The surface this nanobody covers is a largely hydrophobic patch, where a helix rich in methionine and other nonpolar side chains lies beside strands bearing valines and a phenylalanine. Loops with serines and charged residues form its rim. It belongs to the putative regulatory protein JST12_15005 from Armatimonadota.

The target sequence, which may be one domain of that protein, is: MSPILNVGFNNYVVTDKVVALVSSESAPMRRMVQILRKEGKVIDATQGRRTRSVLFTSGDGIVLSAISQETLAKRLTGGDNTVGESEEDEE

The binder, a nanobody of 118 residues, starts as: QVQLQESGGGLVQPGGSLRLSCIASGRTSSIIYIGWFRQVPGKERTFVSGIIWGTGITYYVNSVKGRFTISRDRAKNTVYLQMNSLKPEDTAVYYCAALLRGDDDGYWGQGTQVTVSS

A model of the two together, with the target as the first chain:
């Protein structure tokens, strides 16, 4: 398992700090993101692209990625975590 | 499918306490996260506190941190929100919501009214 996870656009999170990885599509997630952003608790790794996933961390903040939770899960379990593949989900 | 039922709302004076419960039924083994949200008339539901089901790690908005405590009892499929030092601005309908593995939609309860007034 890599000690760092590529979450898009050459942004990385420390793998040991990732607690949960969920889709960003639901209304509860969108509302949570809205308020946590206002409180400075969001690391936005989307570069303005559509948010696809939310990473819960062991701190009190969250990370937003334009990469799907499925693709990020594959990277966590030993899939391709290469530098430079940092944009949207490969659909 | 998951069904959520809130309880424990009511009328209290400023400085008082309430404990909300959110009981989950149905496909509870798929729950990843349960959060509490609140809504005042004319505004959108807003996040209050959340808990990761498997690890117990918790999240709070700044305005409730130190006053509210979220917890879970996995044996009872229940999430609690202990609300202490209540203020009039905490008056709202409180909803719980759940996110499930493999489902992009969230599931909402029906809400419980909390009123903090002299």
């Amino acid at each position: 398992m890599s000690p760092i996870l590529n979450v898009g656009f050459n942004n990385y999170v420390v793998t040991d700090k990732v607690v949960a990885l969920v889709s960003s599509e639901s209304a509860p997630m969108r509302r949570m993101v809205q308020i946590l952003r206002k409180e400075g608790k969001v690391i936005d790794a989307t570069q303005g692209r559509r948010t696809r996933s939310v990473l819960f961390t062991s701190g009190d903040g969250i990370v937003l990625s334009a990469i799907s939770q499925e693709t990020l899960a594959k990277r966590l379990t030993g899939g391709d975590n290469t530098v430079g593949e940092s944009e949207e989900d490969e659909e | 499918q998951v069904q959520l039922q809130e309880s424990g709302g009511g009328l209290v004076q400023p400085g008082g306490s309430l404990r909300l419960s959110c009981i989950a039924s149905g496909r509870t083994s798929s729950i990843i996260y349960i959060g509490w949200f609140r809504q005042v008339p004319g505004k959108e539901r807003t996040f209050v506190s959340g808990i990761i089901w498997g690890t117990g790690i918790t999240y709070y908005v700044n305005s409730v941190k130190g006053r509210f405590t979220i917890s879970r009892d996995r044996a009872k499929n229940t999430v609690y929100l202990q609300m202490n030092s209540l203020k009039p601005e905490d008056t709202a309908v409180y909803y719980c919501a759940a996110l499930l593995r493999g489902d992009d939609d969230g599931y909402w309860g029906q809400g419980t009214q909390v009123t903090v007034s002299s």

Residues are numbered sequentially along each chain, not by an antibody scheme. Every structure and outcome here is a computed view of the interface, and none is a laboratory measurement. Each design is made from the running best, initially the starting sequence.

The binder's Tyr59, in CDR2, lies against target Met32, Phe56 and Asp60 and hydrogen bonds to the backbone of target Thr57. How is binding affected by Tyr59 to Trp? Very negatively, the prediction says. No reliable bound arrangement emerges, so there are no new contacts to read. The larger ring, which has no hydroxyl, may fit this site poorly.

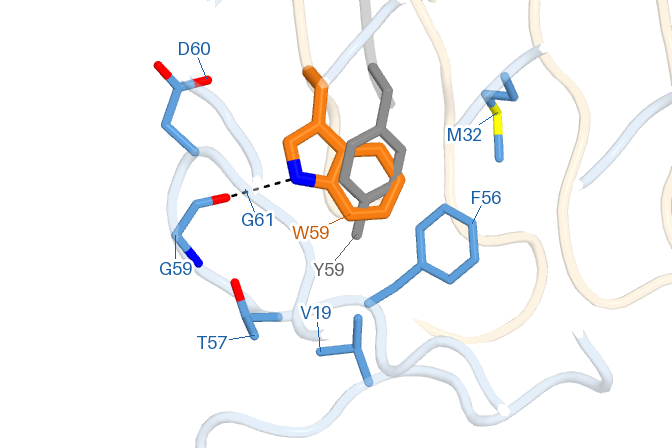
Tyr59 to Trp is shown with the old side chain gray, the new one orange, and target residues, including Met32, Phe56 and Thr57, blue. Only one of the repeated predictions is pictured each time, with dashes for its possible hydrogen bonds; the text goes by what most predictions agree on, which may be fewer bonds.

In CDR1, the binder's Ile32 touches target Val22. If we introduce Ile32 to Gln along with Tyr59 to Leu, beside target Phe56, does binding go down? Yes, predicted binding drops sharply, and the binder's placement becomes uncertain. One change makes a hydrophobic contact polar and the other removes a ring and its hydroxyl, so either could be costly.

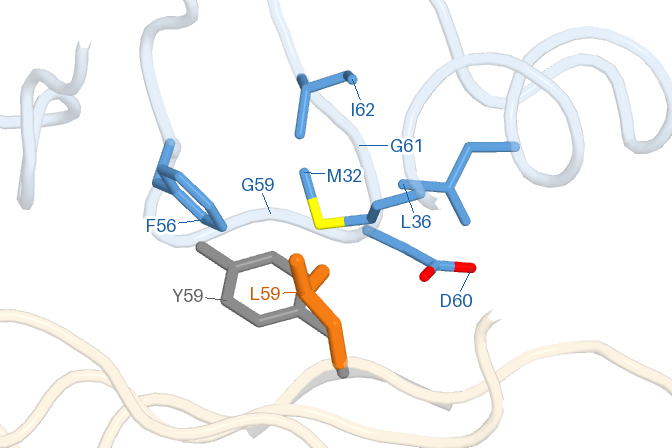
Tyr59 to Leu appears with target Met32, Leu36, Phe56 and Asp60.

Tyr59 to Phe keeps the binder's ring and removes only the hydroxyl, the group suited to bonding with target Thr57. Is this a worse binder than the running best? Yes, it is predicted to bind far worse. Although there is no dependable complex to inspect, so large a loss from a single oxygen suggests that the hydrogen bond matters.

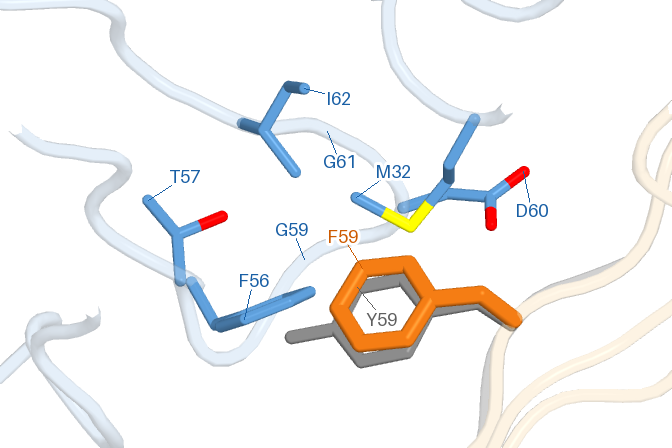
Tyr59 to Phe is drawn beside target Met32, Phe56 and Thr57.

In CDR3, the binder's Asp105 grazes target Ser26, and its Gly106 grazes target Ser26 and Pro28. Can we order Asp105 to Gln with Gly106 to Gln without worrying about losing binding? No, binding is expected to fall steeply, and no convincing complex forms. The loop may need glycine's small size or flexibility, though the paired changes cannot be separated.

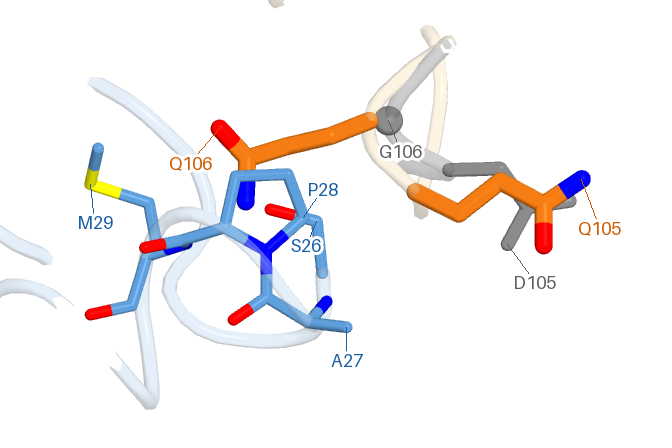
Asp105 to Gln and Gly106 to Gln are laid onto the earlier pose, near target Ser26, Ala27 and Pro28.

The binder's Tyr33, in CDR1, rests on target Met29, Met32 and Phe56, sharing the latter two with Tyr59. Does Tyr33 to Arg with Tyr59 to Arg weaken binding? Yes, severely in the prediction, which cannot place the binder with confidence. Two positive charges are probably poor substitutes for aromatic rings on so greasy a surface.

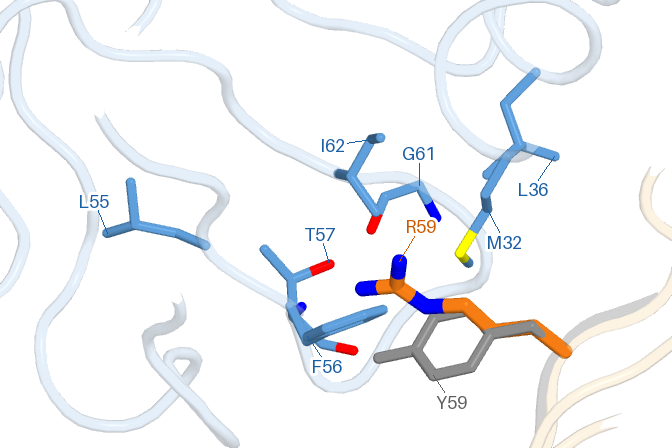
Tyr59 to Arg is overlaid on the earlier pose, with target Met32, Phe56 and Thr57.

Now take the binder's Ile32 to Phe, at target Val22, together with Tyr59 to Leu, at target Met32, Phe56, Thr57 and Asp60. Which way does affinity shift? Downward; computed affinity drops. Phe32 reaches target Val22 and Phe56, while Leu59 keeps target Phe56 and Asp60 but loses Met32 and the hydrogen bond. The binder's Ile52 and Trp108 also lose target Ala20 and Ala27, respectively. The loss is milder than when Gln32 accompanies Leu59, suggesting that position 32 prefers a nonpolar side chain.

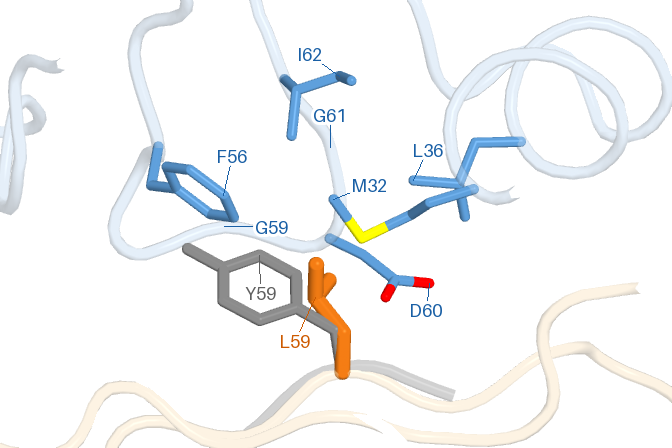
Tyr59 to Leu is shown among target Met32, Phe56 and Asp60.

The binder's Asp104, in CDR3, hydrogen bonds to target Ser23 and pairs backbone to backbone with target Ser26. What does Asp104 to Gln do to binding? Very little, as modelled. Gln104 only brushes target Ser23, Glu25 and Ser26, so those bonds seem dispensable here, perhaps because water can replace them. The starting sequence remains the running best.

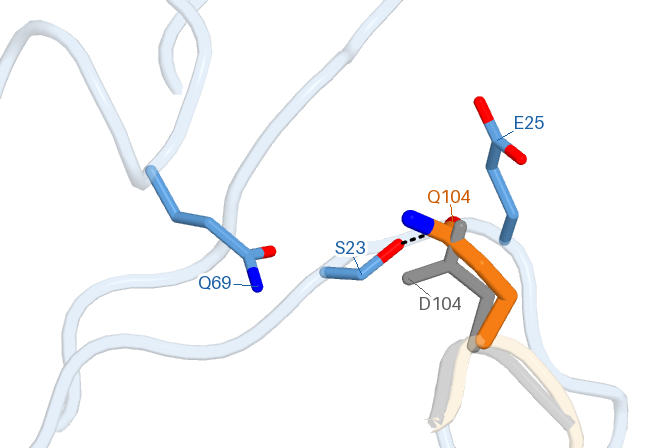
Asp104 to Gln appears with target Ser23, Glu25 and Gln69.

Suppose we combine Tyr33 to Gln, replacing the binder's ring on the target's methionines and Phe56, with Asp104 to Gly, beside target Ser23 and Ser26. Does binding go down? Yes, it is predicted to drop a long way, leaving no trustworthy arrangement. Since position 104 tolerates glutamine, the lost ring is the likelier cause, but glycine could also loosen CDR3.

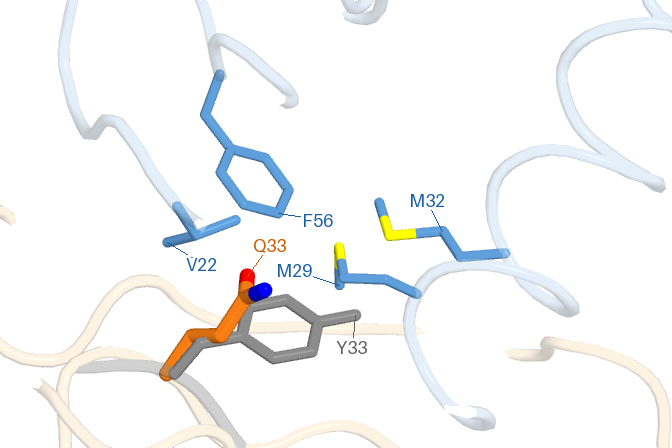
Tyr33 to Gln is laid onto the earlier pose, beside target Met29, Met32 and Phe56.

The binder's Leu99, in CDR3, sits against target Pro28 and Met29. Is the binder worse than the running best after Leu99 to Val? No, it is predicted to bind far better. Val99 keeps both contacts and adds target Val22. Elsewhere, binder Thr46 meets target Ile35 and binder Asp104 meets target Glu25, while Tyr59 leaves target Met32. The more compact side chain may let the loop settle more favorably. This design becomes the running best.

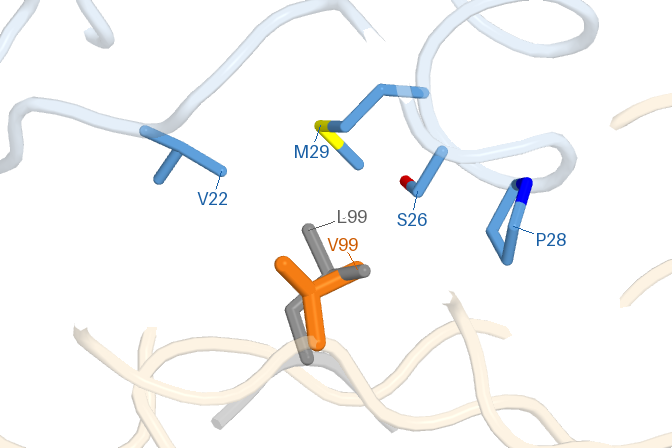
Leu99 to Val is drawn with target Val22, Ser26, Pro28 and Met29.

That valine has only nonpolar partners, target Val22, Pro28 and Met29. Can we safely order Val99 to Gln? Yes, binding is expected to improve. Gln99 gives up target Pro28, keeps Val22 and Met29, and hydrogen bonds to Ser26, while binder Thr46 loses target Ile35. Glutamine plausibly suits the border of the patch, with its carbons against nonpolar groups and its amide at the polar rim. Gln99 is carried forward.

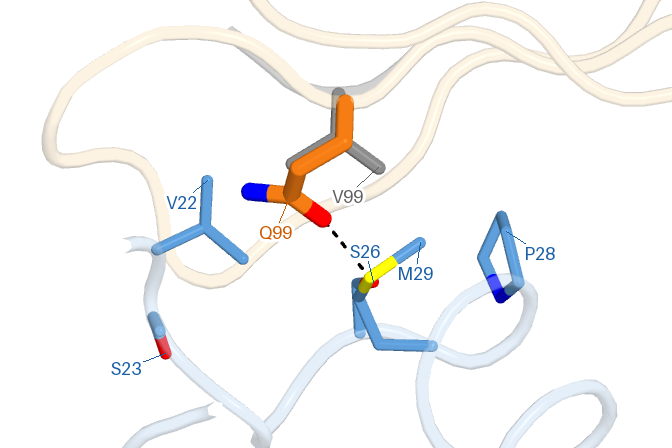
Val99 to Gln is shown near target Val22, Ser26 and Met29.

The binder's Ile32 still leans on target Val22. Does Ile32 to Tyr weaken binding? Yes, the predicted loss is large. Tyr32 finds no consistent contact, and the binder's Gln99, Phe47 and Ile57 lose target Val22, Leu36 and Ser58, respectively. Binder Lys65 gains a salt bridge to target Asp60 but also nears the like charge of target Lys41. Phenylalanine does reach Val22 in an earlier design, so the trouble may involve the hydroxyl or the different background, rather than bulk alone.

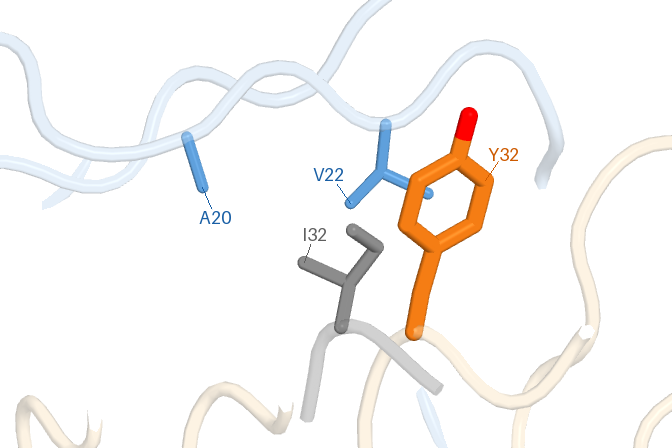
Ile32 to Tyr appears beside target Ala20 and Val22.

In the running best, Tyr59 touches target Phe56 and bonds to the backbone of target Thr57. In which direction does Tyr59 to Phe move affinity now? Downward, and the computed fall is steep. The ring stays on target Phe56, but the hydrogen bond is gone. Binder Ile57 also loses target Ser58, and binder Lys65 gains a salt bridge to target Asp60. Ring contact alone is apparently not enough.

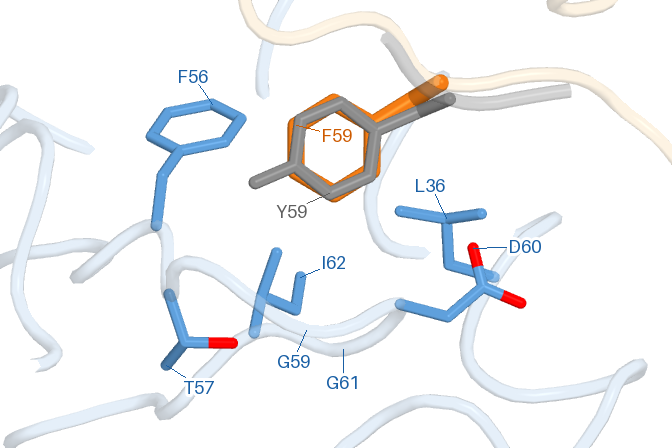
Tyr59 to Phe is drawn with target Phe56, Thr57 and Asp60.

The binder's Tyr33 covers target Met29, Met32 and Phe56, and its Ile57, in CDR2, touches target Val19 and Ser58. How does binding respond to Tyr33 to Phe with Ile57 to Val? Positively, according to the prediction. Phe33 keeps the same partners, and Val57 keeps only target Val19. Shedding a hydroxyl may suit the nonpolar patch, but the contacts do not explain the gain, and neither change can be credited alone. Both enter the running best.

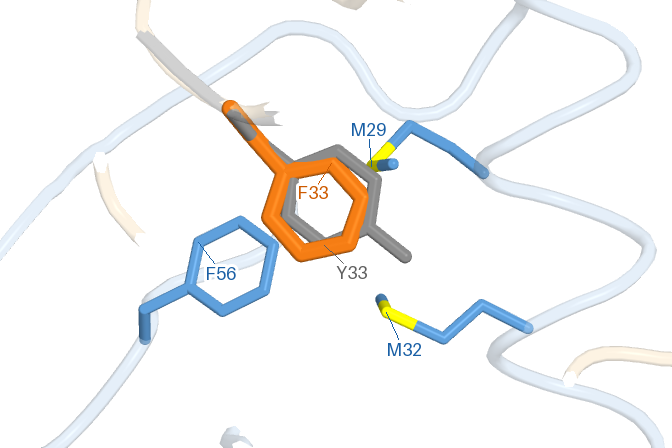
Tyr33 to Phe is shown against target Met29, Met32 and Phe56.

The binder's Gln99 touches target Val22 and Met29 and bonds to Ser26, which binder Asp105 just skims. If we introduce Gln99 to Leu and Asp105 to Ser, does binding go down? Yes, modelled binding drops. Leu99 lies on target Pro28 and Met29, without Val22 or the hydrogen bond, and Ser105 makes only glancing contact. Binder Phe33 loses target Met29 as Tyr59 regains target Met32. Given the earlier results at position 99, leucine is the likelier cause.

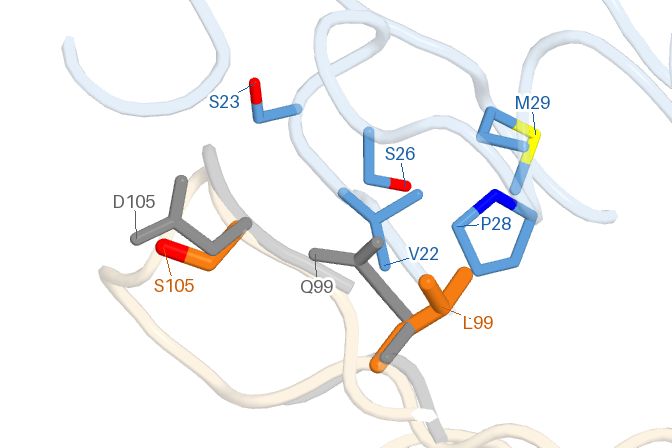
Gln99 to Leu and Asp105 to Ser appear with target Val22, Ser26, Pro28 and Met29.

The binder's Phe33 spans target Met29, Met32 and Phe56. Does Phe33 to Leu give a worse binder than the running best? Yes, it is predicted to bind worse. Leu33 holds target Met29 and Phe56 but misses Met32, which binder Tyr59 picks up. A broad ring probably covers this patch better than a smaller branched chain.

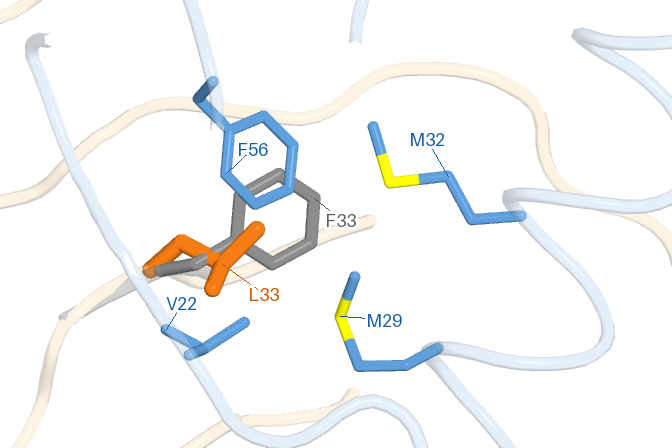
Phe33 to Leu is drawn among target Val22, Met29, Met32 and Phe56.

Methionine is about as long as the binder's Gln99, which reaches target Val22, Ser26 and Met29. Can we order Gln99 to Met and count on keeping binding? No, binding is expected to drop. Met99 touches target Ser26 and Met29 but lacks the hydrogen bond and the Val22 contact. Binder Asp104 also loses target Glu25 and its backbone bond to Ser26. Length evidently does not replace the amide, which may help position the loop.

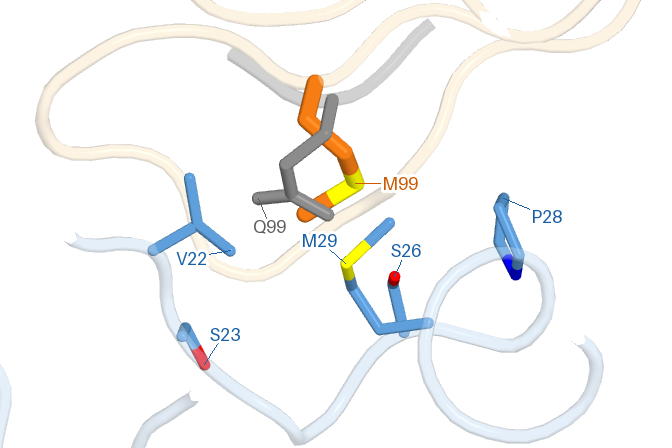
Gln99 to Met is shown with target Val22, Ser26 and Met29.

The binder's Gly106 makes only faint contact with target Ser26 and Pro28. Does Gly106 to Pro weaken binding? Yes, greatly in the prediction, and no credible bound position remains. With so little contact to lose, the likely cause is crowding or a distorted CDR3 backbone, which would also fit the design containing Gln106.

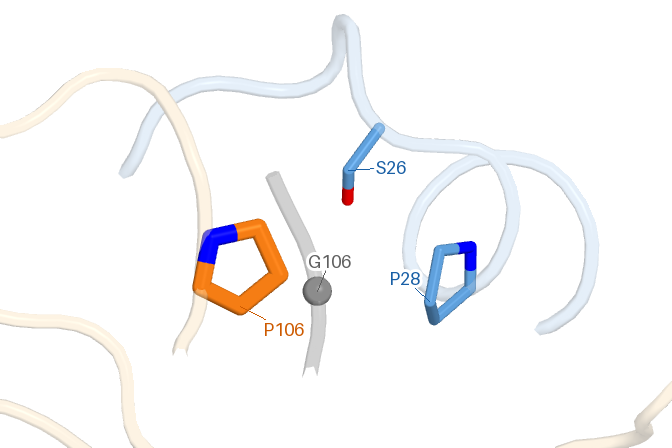
Gly106 to Pro appears next to target Ser26 and Pro28.

The binder's Tyr59 now rests on target Phe56 and Asp60 and retains its bond to Thr57. Which way does Tyr59 to Trp shift affinity in this background? Downward; predicted affinity falls. Trp59 lies against target Phe56 and Thr57 without making the hydrogen bond. The loss is smaller than in the starting sequence, perhaps because the rest of the interface now holds better.

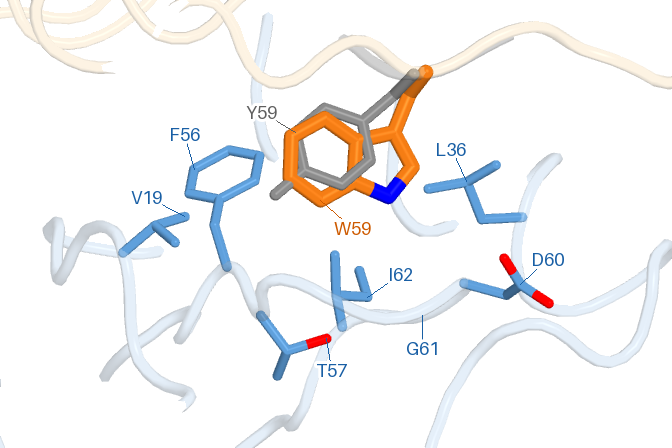
Tyr59 to Trp is drawn near target Phe56, Thr57 and Asp60.

The binder's Thr55, in CDR2, only brushes target Val19, as its Asp105 does target Ser26. How is binding affected by Thr55 to Asn with Asp105 to Lys? It isn't, really, as far as the prediction shows. Both new side chains graze the same partners, so these positions are probably peripheral, with 105 accepting even a reversed charge. Neither change is carried forward.

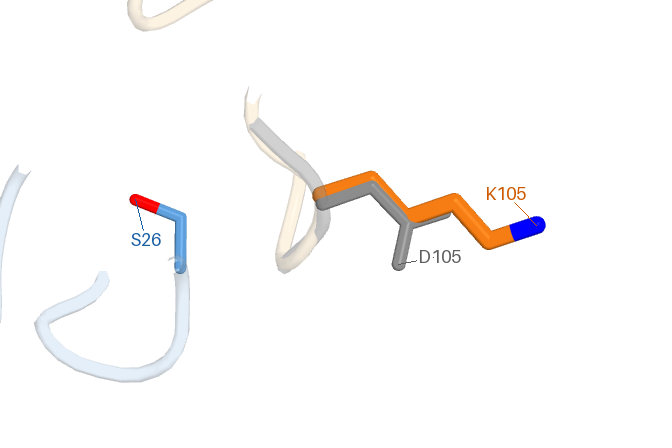
Asp105 to Lys is shown beside target Ser26.

The best design overall carries Tyr33 to Phe, Ile57 to Val and Leu99 to Gln. It is predicted to bind far better than the start, with a confidently modelled interface.

Its sequence is: QVQLQESGGGLVQPGGSLRLSCIASGRTSSIIFIGWFRQVPGKERTFVSGIIWGTGVTYYVNSVKGRFTISRDRAKNTVYLQMNSLKPEDTAVYYCAAQLRGDDDGYWGQGTQVTVSS

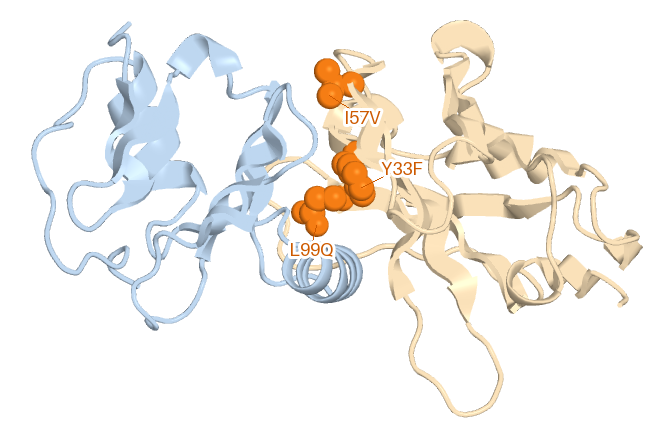
The whole final complex shows the target in pale blue and the binder in pale orange, with side chains that differ from the start as orange spheres.

So what does this target want from a binder? The predictions favor aromatic cover of its hydrophobic center, with well-placed hydrogen bonds at the edges. Binder position 33 does best with a ring over target Met29, Met32 and Phe56, and the best design uses phenylalanine there, together with valine at 57. Position 59 calls for tyrosine, which both touches target Phe56 and bonds to the backbone of Thr57. Position 99 favors glutamine, which joins contact with target Val22 and Met29 to a bond with Ser26, and position 32 favors keeping isoleucine against target Val22.

The framework also carries part of the modelled interface, though no design tests it. The binder's Phe37, Phe47, Val61 and Trp108 line the target helix, its Glu44 forms a salt bridge with target Arg31, and its Asn62 bonds to target Glu39 and Lys41.

Binder positions 55, 104 and 105 accept some polar substitutions with no predicted gain. The predictions argue against replacing Tyr59 or Gly106, against tyrosine at 32, against giving up the ring at 33, and against leucine or methionine at 99.